# Side-chain substitutions in a minibinder against a universal stress protein

The target was a universal stress protein from Lactobacillaceae.

Target sequence: MYETILVPVDGSENSKQAVEEAAKLAKQFGSTLQIVSVASDQRYVQYGVTLGQDVMQSFQERAEEILDDARETVEKMGVKVETHFVVGIPKIQIAKELPKKYNASLIVMGKSGVNGISRAILGSTTAYVVRHSTVNVMVIDYPKK

Starting minibinder: HLTVPEGFRRIIGRALQILAEHPDISREEHERRAEEAIMAIFRELMEQQGLSEALIEFVEDARQFVTALHIHHMRQRAQ

Here is the predicted structure of the unmutated complex.
């Protein structure tokens, strides 16, 4: 049914729970997880900020740590997984480009990212993906422990 | 009248000031202290122009930038 599931991550609790829920589904359906961390070097230009290359490398190193942790979680559950660091506009990549690239039929993502305002407000990327995705989207919202 | 870029610069300035004053601060504590500035700026912008997806994105971007500043700061100190 869901041969490939796309799972965006940013290190937030919601994204960690999204990984776990996606892995449970993948175990049930025999799916492969494609876990992605999407970063934009253009994110802060709208605020008049340009990042140096050494700062961007620090972002990438953190993203790789997040991806490694997610891979370990999924592999412990016996699920096939690949991880990817992707440069691009997160909402566009997740809603449009990456599902096509990986032939994903389901996106599983957190209600908000690491930096969400409140549980009552969808994160900006999640809201965009829900509105514009051409594949099914499962949104994970877990109560704080 | 606060502009979005000016608001972001104030948040960056505060986040950097905290690192200068507390070079060994934990990421969580740095984020907690910077959050006061983020929320103050968010409230001011929200009163001027109301809640929007762009303003939600601003807060998310500011919080992410604070985290990135701390990570970069600690990596520079380890070199």
């Amino acid at each position: 049914m869901y041969e490939t599931i796309l799972v965006p991550v940013d290190g937030s609790e919601n994204s960690k729970q999204a990984v776990e829920e996606a892995a449970k589904l993948a175990k049930q359906f025999g799916s492969t997880l494609q876990i992605v961390s999407v970063a934009s070097d253009q994110r802060y230009v709208q605020y008049g900020v340009t990042l140096g290359q050494d700062v961007m490398q620090s972002f990438q190193e953190r993203a790789e740590e997040i991806l490694d942790d997610a891979r370990e979680t999924v592999e412990k559950m016996g699920v096939k997984v690949e991880t990817h660091f992707v440069v691009g506009i997160p909402k566009i990549q997740i809603a449009k480009e990456l599902p096509k690239k990986y032939n994903a039929s389901l996106i599983v993502m957190g209600k908000s990212g690491v930096n969400g305002i409140s549980r009552a407000i969808l994160g900006s990327t999640t809201a965009y993906v829900v509105r514009h995705s051409t594949v099914n989207v499962m949104v994970i919202d877990y109560p704080k422990k | 009248h606060l502009t979005v870029p000016e608001g972001f610069r104030r948040i960056i300035g505060r986040a950097l000031q905290i690192l200068a004053e507390h070079p060994d601060i934990s990421r969580e504590e740095h984020e907690r202290r910077a959050e006061e500035a983020i929320m103050a700026i968010f409230r001011e912008l929200m009163e001027q122009q109301g809640l929007s997806e762009a303003l939600i994105e601003f807060v998310e971007d500011a919080r992410q930038f604070v985290t990135a500043l701390h990570i970069h700061h600690m990596r520079q100190r380890a070199q």

Every structure and every effect on binding described here came from computation rather than experiment.

## Candidate 1

Relative to the starting design, the first reference, valine in place of Phe42 and phenylalanine in place of Asp61 greatly weakened the predicted association. No reliable complex emerged. In the binder's second helix, Phe42 had rested on target Ile117. In its third, Asp61 had formed a salt bridge with target Arg43 and a hydrogen bond with Tyr47, neither possible for phenylalanine.

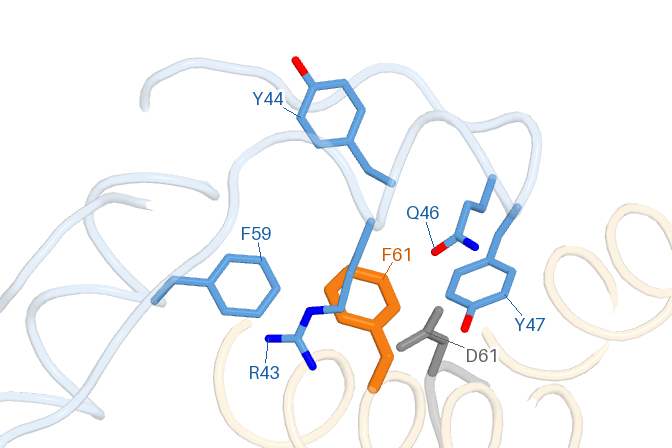
Phenylalanine (orange) in place of binder Asp61 (gray), with target Arg43, Tyr44 and Tyr47 (blue). Each close-up shows one of several predicted models, with close polar atoms joined by dashes; a bond that most other predictions lack is treated as absent in the text.

## Candidate 2

Valine in place of Ala68 and aspartate in place of His72 amounted to a predicted improvement. In the third helix, alanine had touched target Phe59, while the larger valine also reached Ser58 and Arg62, perhaps filling spare room. Asp72 kept the hydrogen bond to target Ser58 but gave up histidine's packing against Asp54 and Val55. This pair was carried forward as the reference.

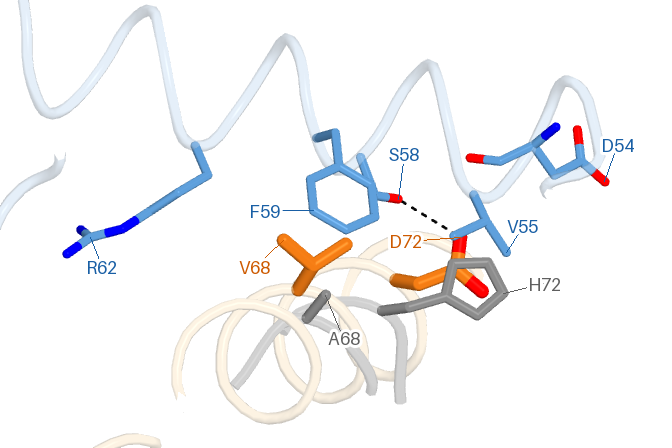
Valine and aspartate in place of binder Ala68 and His72, with target Ser58, Phe59 and Arg62.

## Candidate 3

When glutamate was modeled in place of both Ile56 and Asp61, the complex was strongly destabilized. Glu56 put a charge against target Val114 and Ile121, a hydrophobic patch probably better suited to isoleucine. Binder Glu61 kept the salt bridge to target Arg43 but lost aspartate's contacts with Tyr44 and Tyr47. Conserving that charge was not enough in this pair.

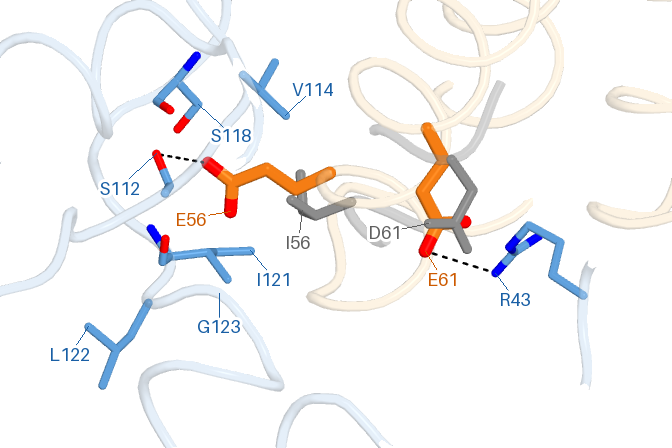
Glutamates in place of binder Ile56 and Asp61, with target Arg43, Val114 and Ile121.

## Candidate 4

With valine in place of Phe8 and tyrosine in place of Arg63, predicted binding went down sharply, and the binder's placement became uncertain. Phe8, in the first helix, had covered target Tyr44, Tyr47 and Val49, whereas Arg63 only grazed Val114. Shortening the side chain at position 8 was therefore the likelier cause.

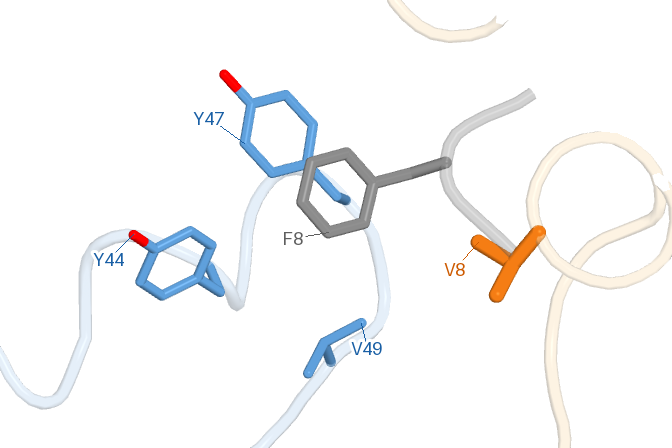
Valine in place of binder Phe8, laid onto the reference's pose, with target Tyr44, Tyr47 and Val49.

## Candidate 5

Under aspartate in place of Arg27 and leucine in place of Phe65, the modeled interface became weaker. Arg27, in the second helix, had paired with target Glu65, but aspartate found no lasting partner. Binder Leu65 still met target Tyr44 and Leu51 but missed Val49 and Phe59, suggesting that the aromatic ring spanned this hydrophobic surface better.

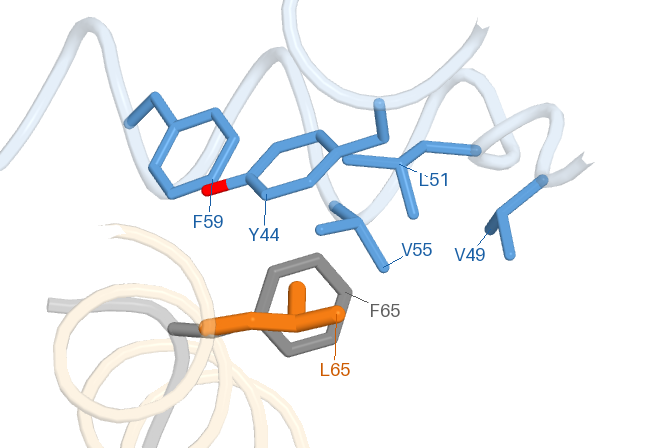
Leucine in place of binder Phe65, with target Tyr44, Val49, Leu51 and Phe59.

## Candidate 6

The change was glutamate in place of Arg27 and methionine in place of Phe58, and the predicted hold was neither tighter nor looser. Met58 took over the packing against target Tyr47. Glu27 lost the salt bridge to target Glu65 but also removed a positive charge near Arg62, so the effects may have cancelled. This pointed toward Leu65 as the previous candidate's problem.

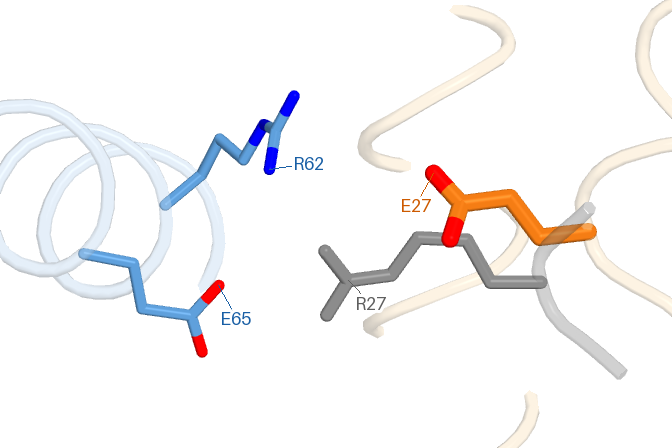
Glutamate in place of binder Arg27, with target Arg62 and Glu65.

## Candidate 7

Relative to the reference, leucine in place of Phe58 and glutamate in place of Asp72 left the predicted association about the same. Leu58 only brushed target Tyr47. Glu72 preserved the hydrogen bond to target Ser58 and reached Asp54, where like charges may have offset the added packing. Neither substitution was kept.

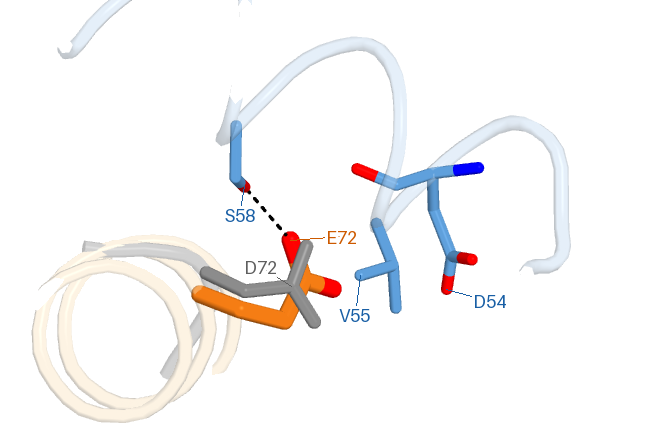
Glutamate in place of binder Asp72, with target Asp54, Val55 and Ser58.

## Candidate 8

Leucine in place of Arg27 and tyrosine in place of Ile71 added up to a predicted setback. Leu27 made no persistent contact. Ile71, in the third helix, had nestled against target Ser58, Glu61 and Arg62, whereas tyrosine retained only Arg62. The bulky ring probably fitted that site less well.

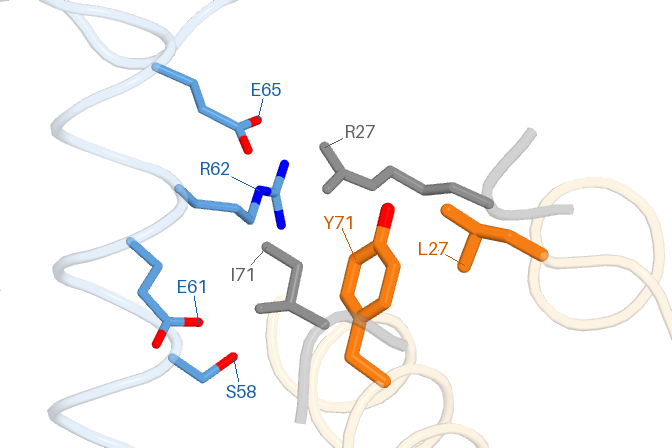
Leucine and tyrosine in place of binder Arg27 and Ile71, with target Ser58, Glu61, Arg62 and Glu65.

## Candidate 9

When alanine in place of Val4 and asparagine in place of Phe65 were modeled, the complex was severely destabilized and had no dependable arrangement. Val4, in the first helix, had leaned on target Tyr47. Small, polar asparagine seemed an even poorer match than leucine for Phe65's hydrophobic site, though both substitutions removed nonpolar surface.

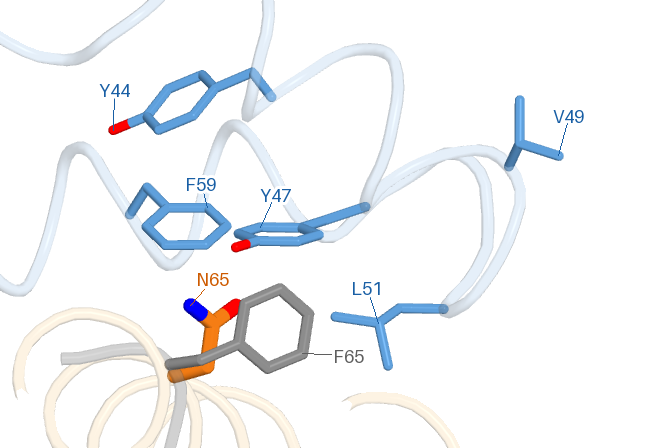
Asparagine in place of binder Phe65, with target Tyr44, Val49, Leu51 and Phe59.

## Candidate 10

Once glycine was put in place of Asp61 and valine in place of Ile71, predicted binding fell steeply. The binder could not be positioned with confidence. Glycine had no side chain to offer target Arg43 or Tyr47 and tends to loosen helices, which probably mattered more than the modest trimming at position 71.

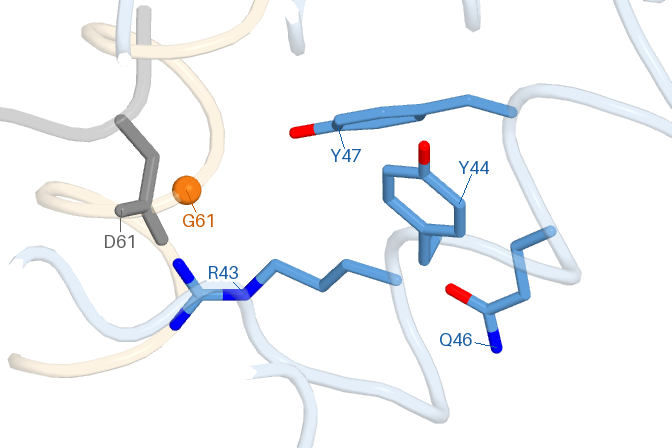
Glycine in place of binder Asp61, with target Arg43, Tyr44 and Tyr47.

## Candidate 11

Under methionine in place of both Phe8 and Phe58, the modeled interface became neither stronger nor weaker. Both methionines lay against target Tyr47, and Met8 also kept Tyr44 while losing Val49. A long, flexible hydrophobic side chain could apparently stand in for either ring. The reference stayed unchanged.

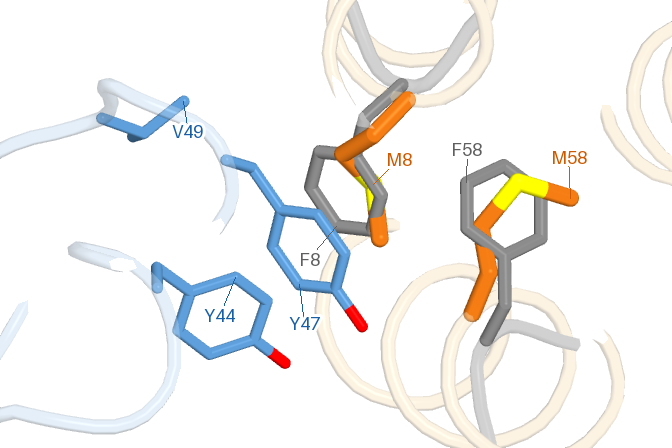
Methionines in place of binder Phe8 and Phe58, with target Tyr44, Tyr47 and Val49.

## Candidate 12

The change was valine in place of Phe8 and tyrosine in place of Ile56, and the predicted hold was far looser. No trustworthy complex formed. Tyrosine may have crowded the target loop at Val114, where Ile56 had sat, but Val8 had already accompanied a similar collapse, leaving tyrosine's own effect unknown.

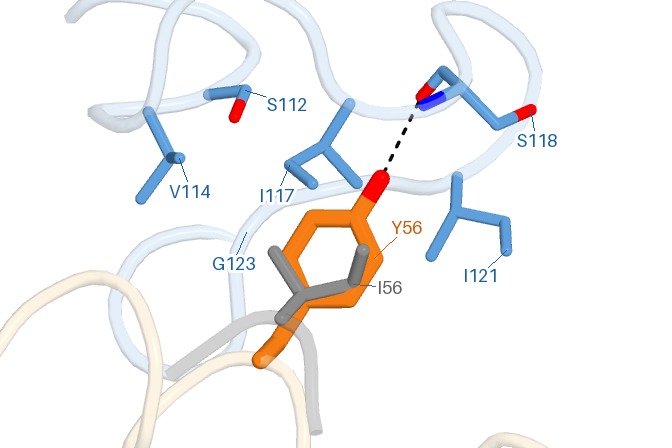
Tyrosine in place of binder Ile56, with target Val114, Ile117 and Ile121.

## Candidate 13

Relative to the reference, tryptophan in place of Thr67 and threonine in place of Val68 weakened the predicted association. Trp67 added target Phe59 to the existing Arg62 contact. Thr68 kept Phe59 but exchanged target Ser58 and Arg62 for Val55. Threonine resembles valine in shape, so its polarity, or the bulky neighbor, may have disturbed the fit.

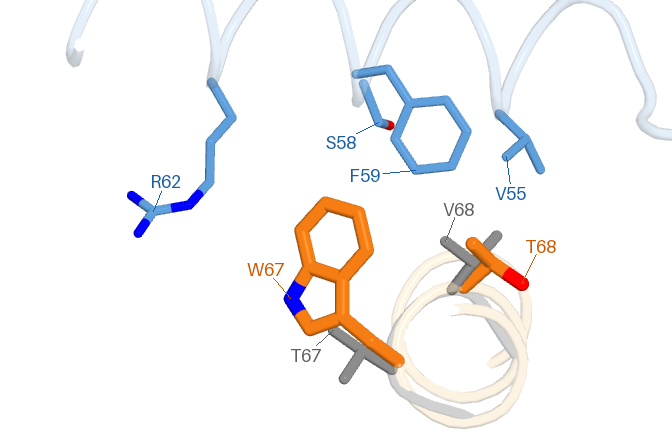
Tryptophan and threonine in place of binder Thr67 and Val68, the old binder laid onto the new pose, with target Val55, Ser58, Phe59 and Arg62.

## Candidate 14

Histidine in place of Phe8 and asparagine in place of Asp61 proved a large predicted setback, leaving the binding geometry unresolved. Histidine offered target Tyr44 and Tyr47 a more polar ring, and asparagine lacked the charge to pair with Arg43. Either could have been responsible.

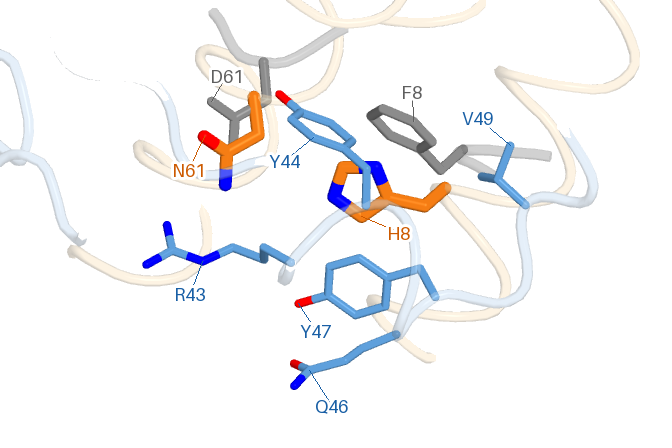
Histidine and asparagine in place of binder Phe8 and Asp61, with target Arg43, Tyr44 and Tyr47.

## Candidate 15

When phenylalanine in place of Arg27 and aspartate in place of Val68 were modeled, the complex was destabilized. Phe27 did not settle against the target. Asp68 gained a hydrogen bond to target Tyr44 but left Ser58 and Arg62, and nearby binder Phe65 lost much of its packing. As with threonine, polarity beside target Phe59 seemed unfavorable.

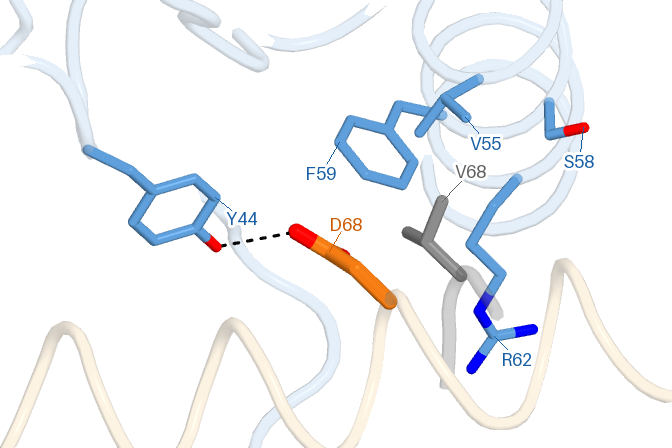
Aspartate in place of binder Val68, with target Tyr44, Ser58, Phe59 and Arg62.

## Candidate 16

With threonine in place of Glu60 and valine in place of Phe65, predicted binding went down. Both the old and new side chains at position 60 merely skimmed the target near Gly113. Val65 retained only target Tyr44, again suggesting that this position needed a large hydrophobic group.

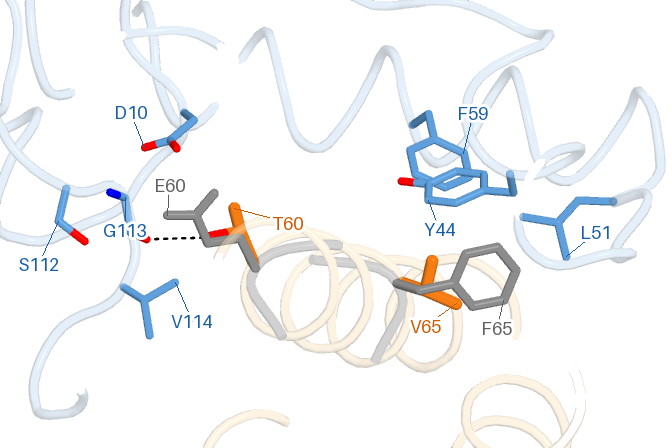
Threonine and valine in place of binder Glu60 and Phe65, with target Tyr44, Leu51, Phe59 and Gly113.

## Candidate 17

Under leucine in place of Gln64 and isoleucine in place of Asp72, the modeled interface became much weaker. Gln64 had lightly touched target Asp10 and Tyr44, whereas leucine pressed against Arg43 and Phe59. Ile72 met target Val55 but lost the hydrogen bond to Ser58. These contacts did not readily explain so large a drop.

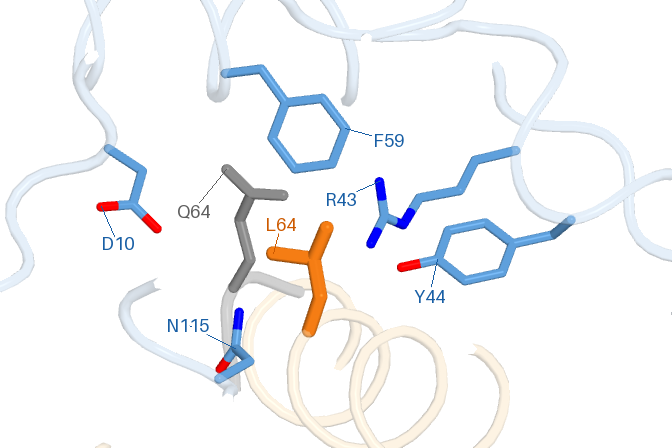
Leucine in place of binder Gln64, with target Asp10, Arg43, Tyr44 and Phe59.

## Candidate 18

The change was proline in place of Thr67 and tyrosine in place of Asp72, and the predicted hold was tighter. Tyr72 traded the hydrogen bond to target Ser58 for packing on Asp54 and Val55, which its broad ring may have favored. Pro67 had less contact with target Arg62 than threonine, and proline usually strains a helix, so its role was unclear. Both entered the reference.

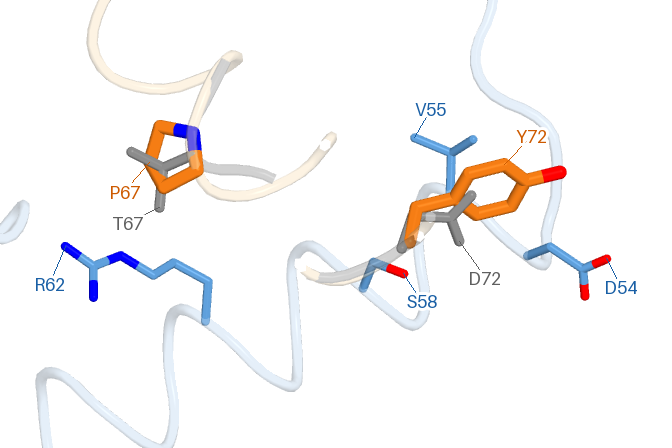
Proline and tyrosine in place of binder Thr67 and Asp72, with target Asp54, Val55, Ser58 and Arg62.

## Candidate 19

Relative to this new reference, methionine in place of Phe58 and valine in place of Glu60 strengthened the predicted association. Phe58 had by now only grazed target Tyr47, and Met58 made no stable contact. Val60 settled against target Ser112, replacing glutamate's packing on Gly113 and Val114 and its hydrogen bond to Ser124. Binder Gln64 also gained contact with target Asp10. Since Met58 had appeared in neutral pairs, valine was the likelier contributor, though never tested alone. Both were kept.

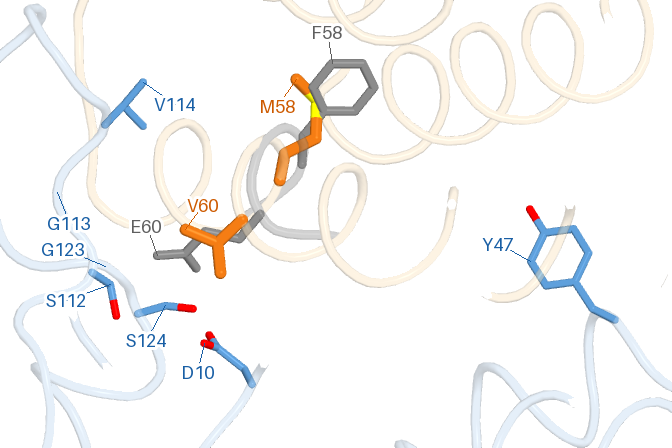
Methionine and valine in place of binder Phe58 and Glu60, with target Tyr47, Ser112, Val114 and Ser124.

## What the predictions favored

Candidate 19 was the best design, predicted with a confident interface and far better binding than the start. It carried Met58, Val60, Pro67, Val68 and Tyr72.

Final minibinder: HLTVPEGFRRIIGRALQILAEHPDISREEHERRAEEAIMAIFRELMEQQGLSEALIEMVVDARQFVPVLHIYHMRQRAQ

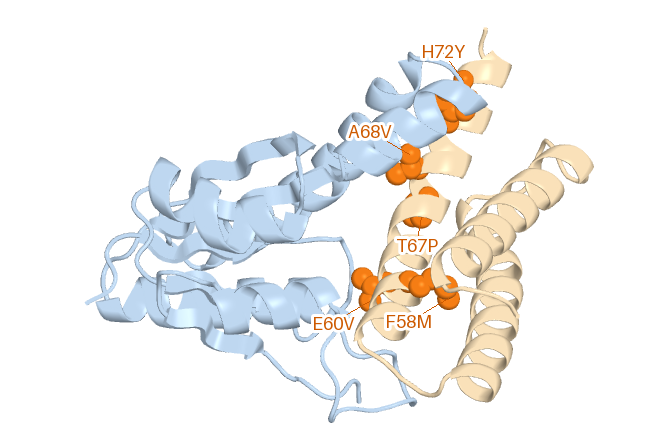
The final complex, with the target pale blue, the binder pale orange and side chains differing from the start as orange spheres.

Because substitutions came in pairs, each preference was an inference. The binder's third helix carried most of the interface. The predictions favored aspartate at binder position 61, facing target Arg43, and large hydrophobic side chains near target Tyr47: phenylalanine at 65, and phenylalanine or methionine at 8.

Against the target helix bearing Ser58, Phe59 and Arg62, they favored binder Val68 and Ile71, with Tyr72 covering target Asp54 and Val55 and, in the final model, hydrogen bonding to Asp54. Along the target loop from Ser112 to Gly123, they favored the aliphatic binder residues Ile56 and Val60. Binder position 58 tolerated several hydrophobic residues, and the salt bridge from Arg27 appeared dispensable.

The predictions argued against replacing binder Asp61, even conservatively, against short or polar residues at 8 and 65, and against polar residues at 68. More tentatively, they disfavored charge or extra bulk at 56, resizing Ile71, and replacing Gln64 with leucine.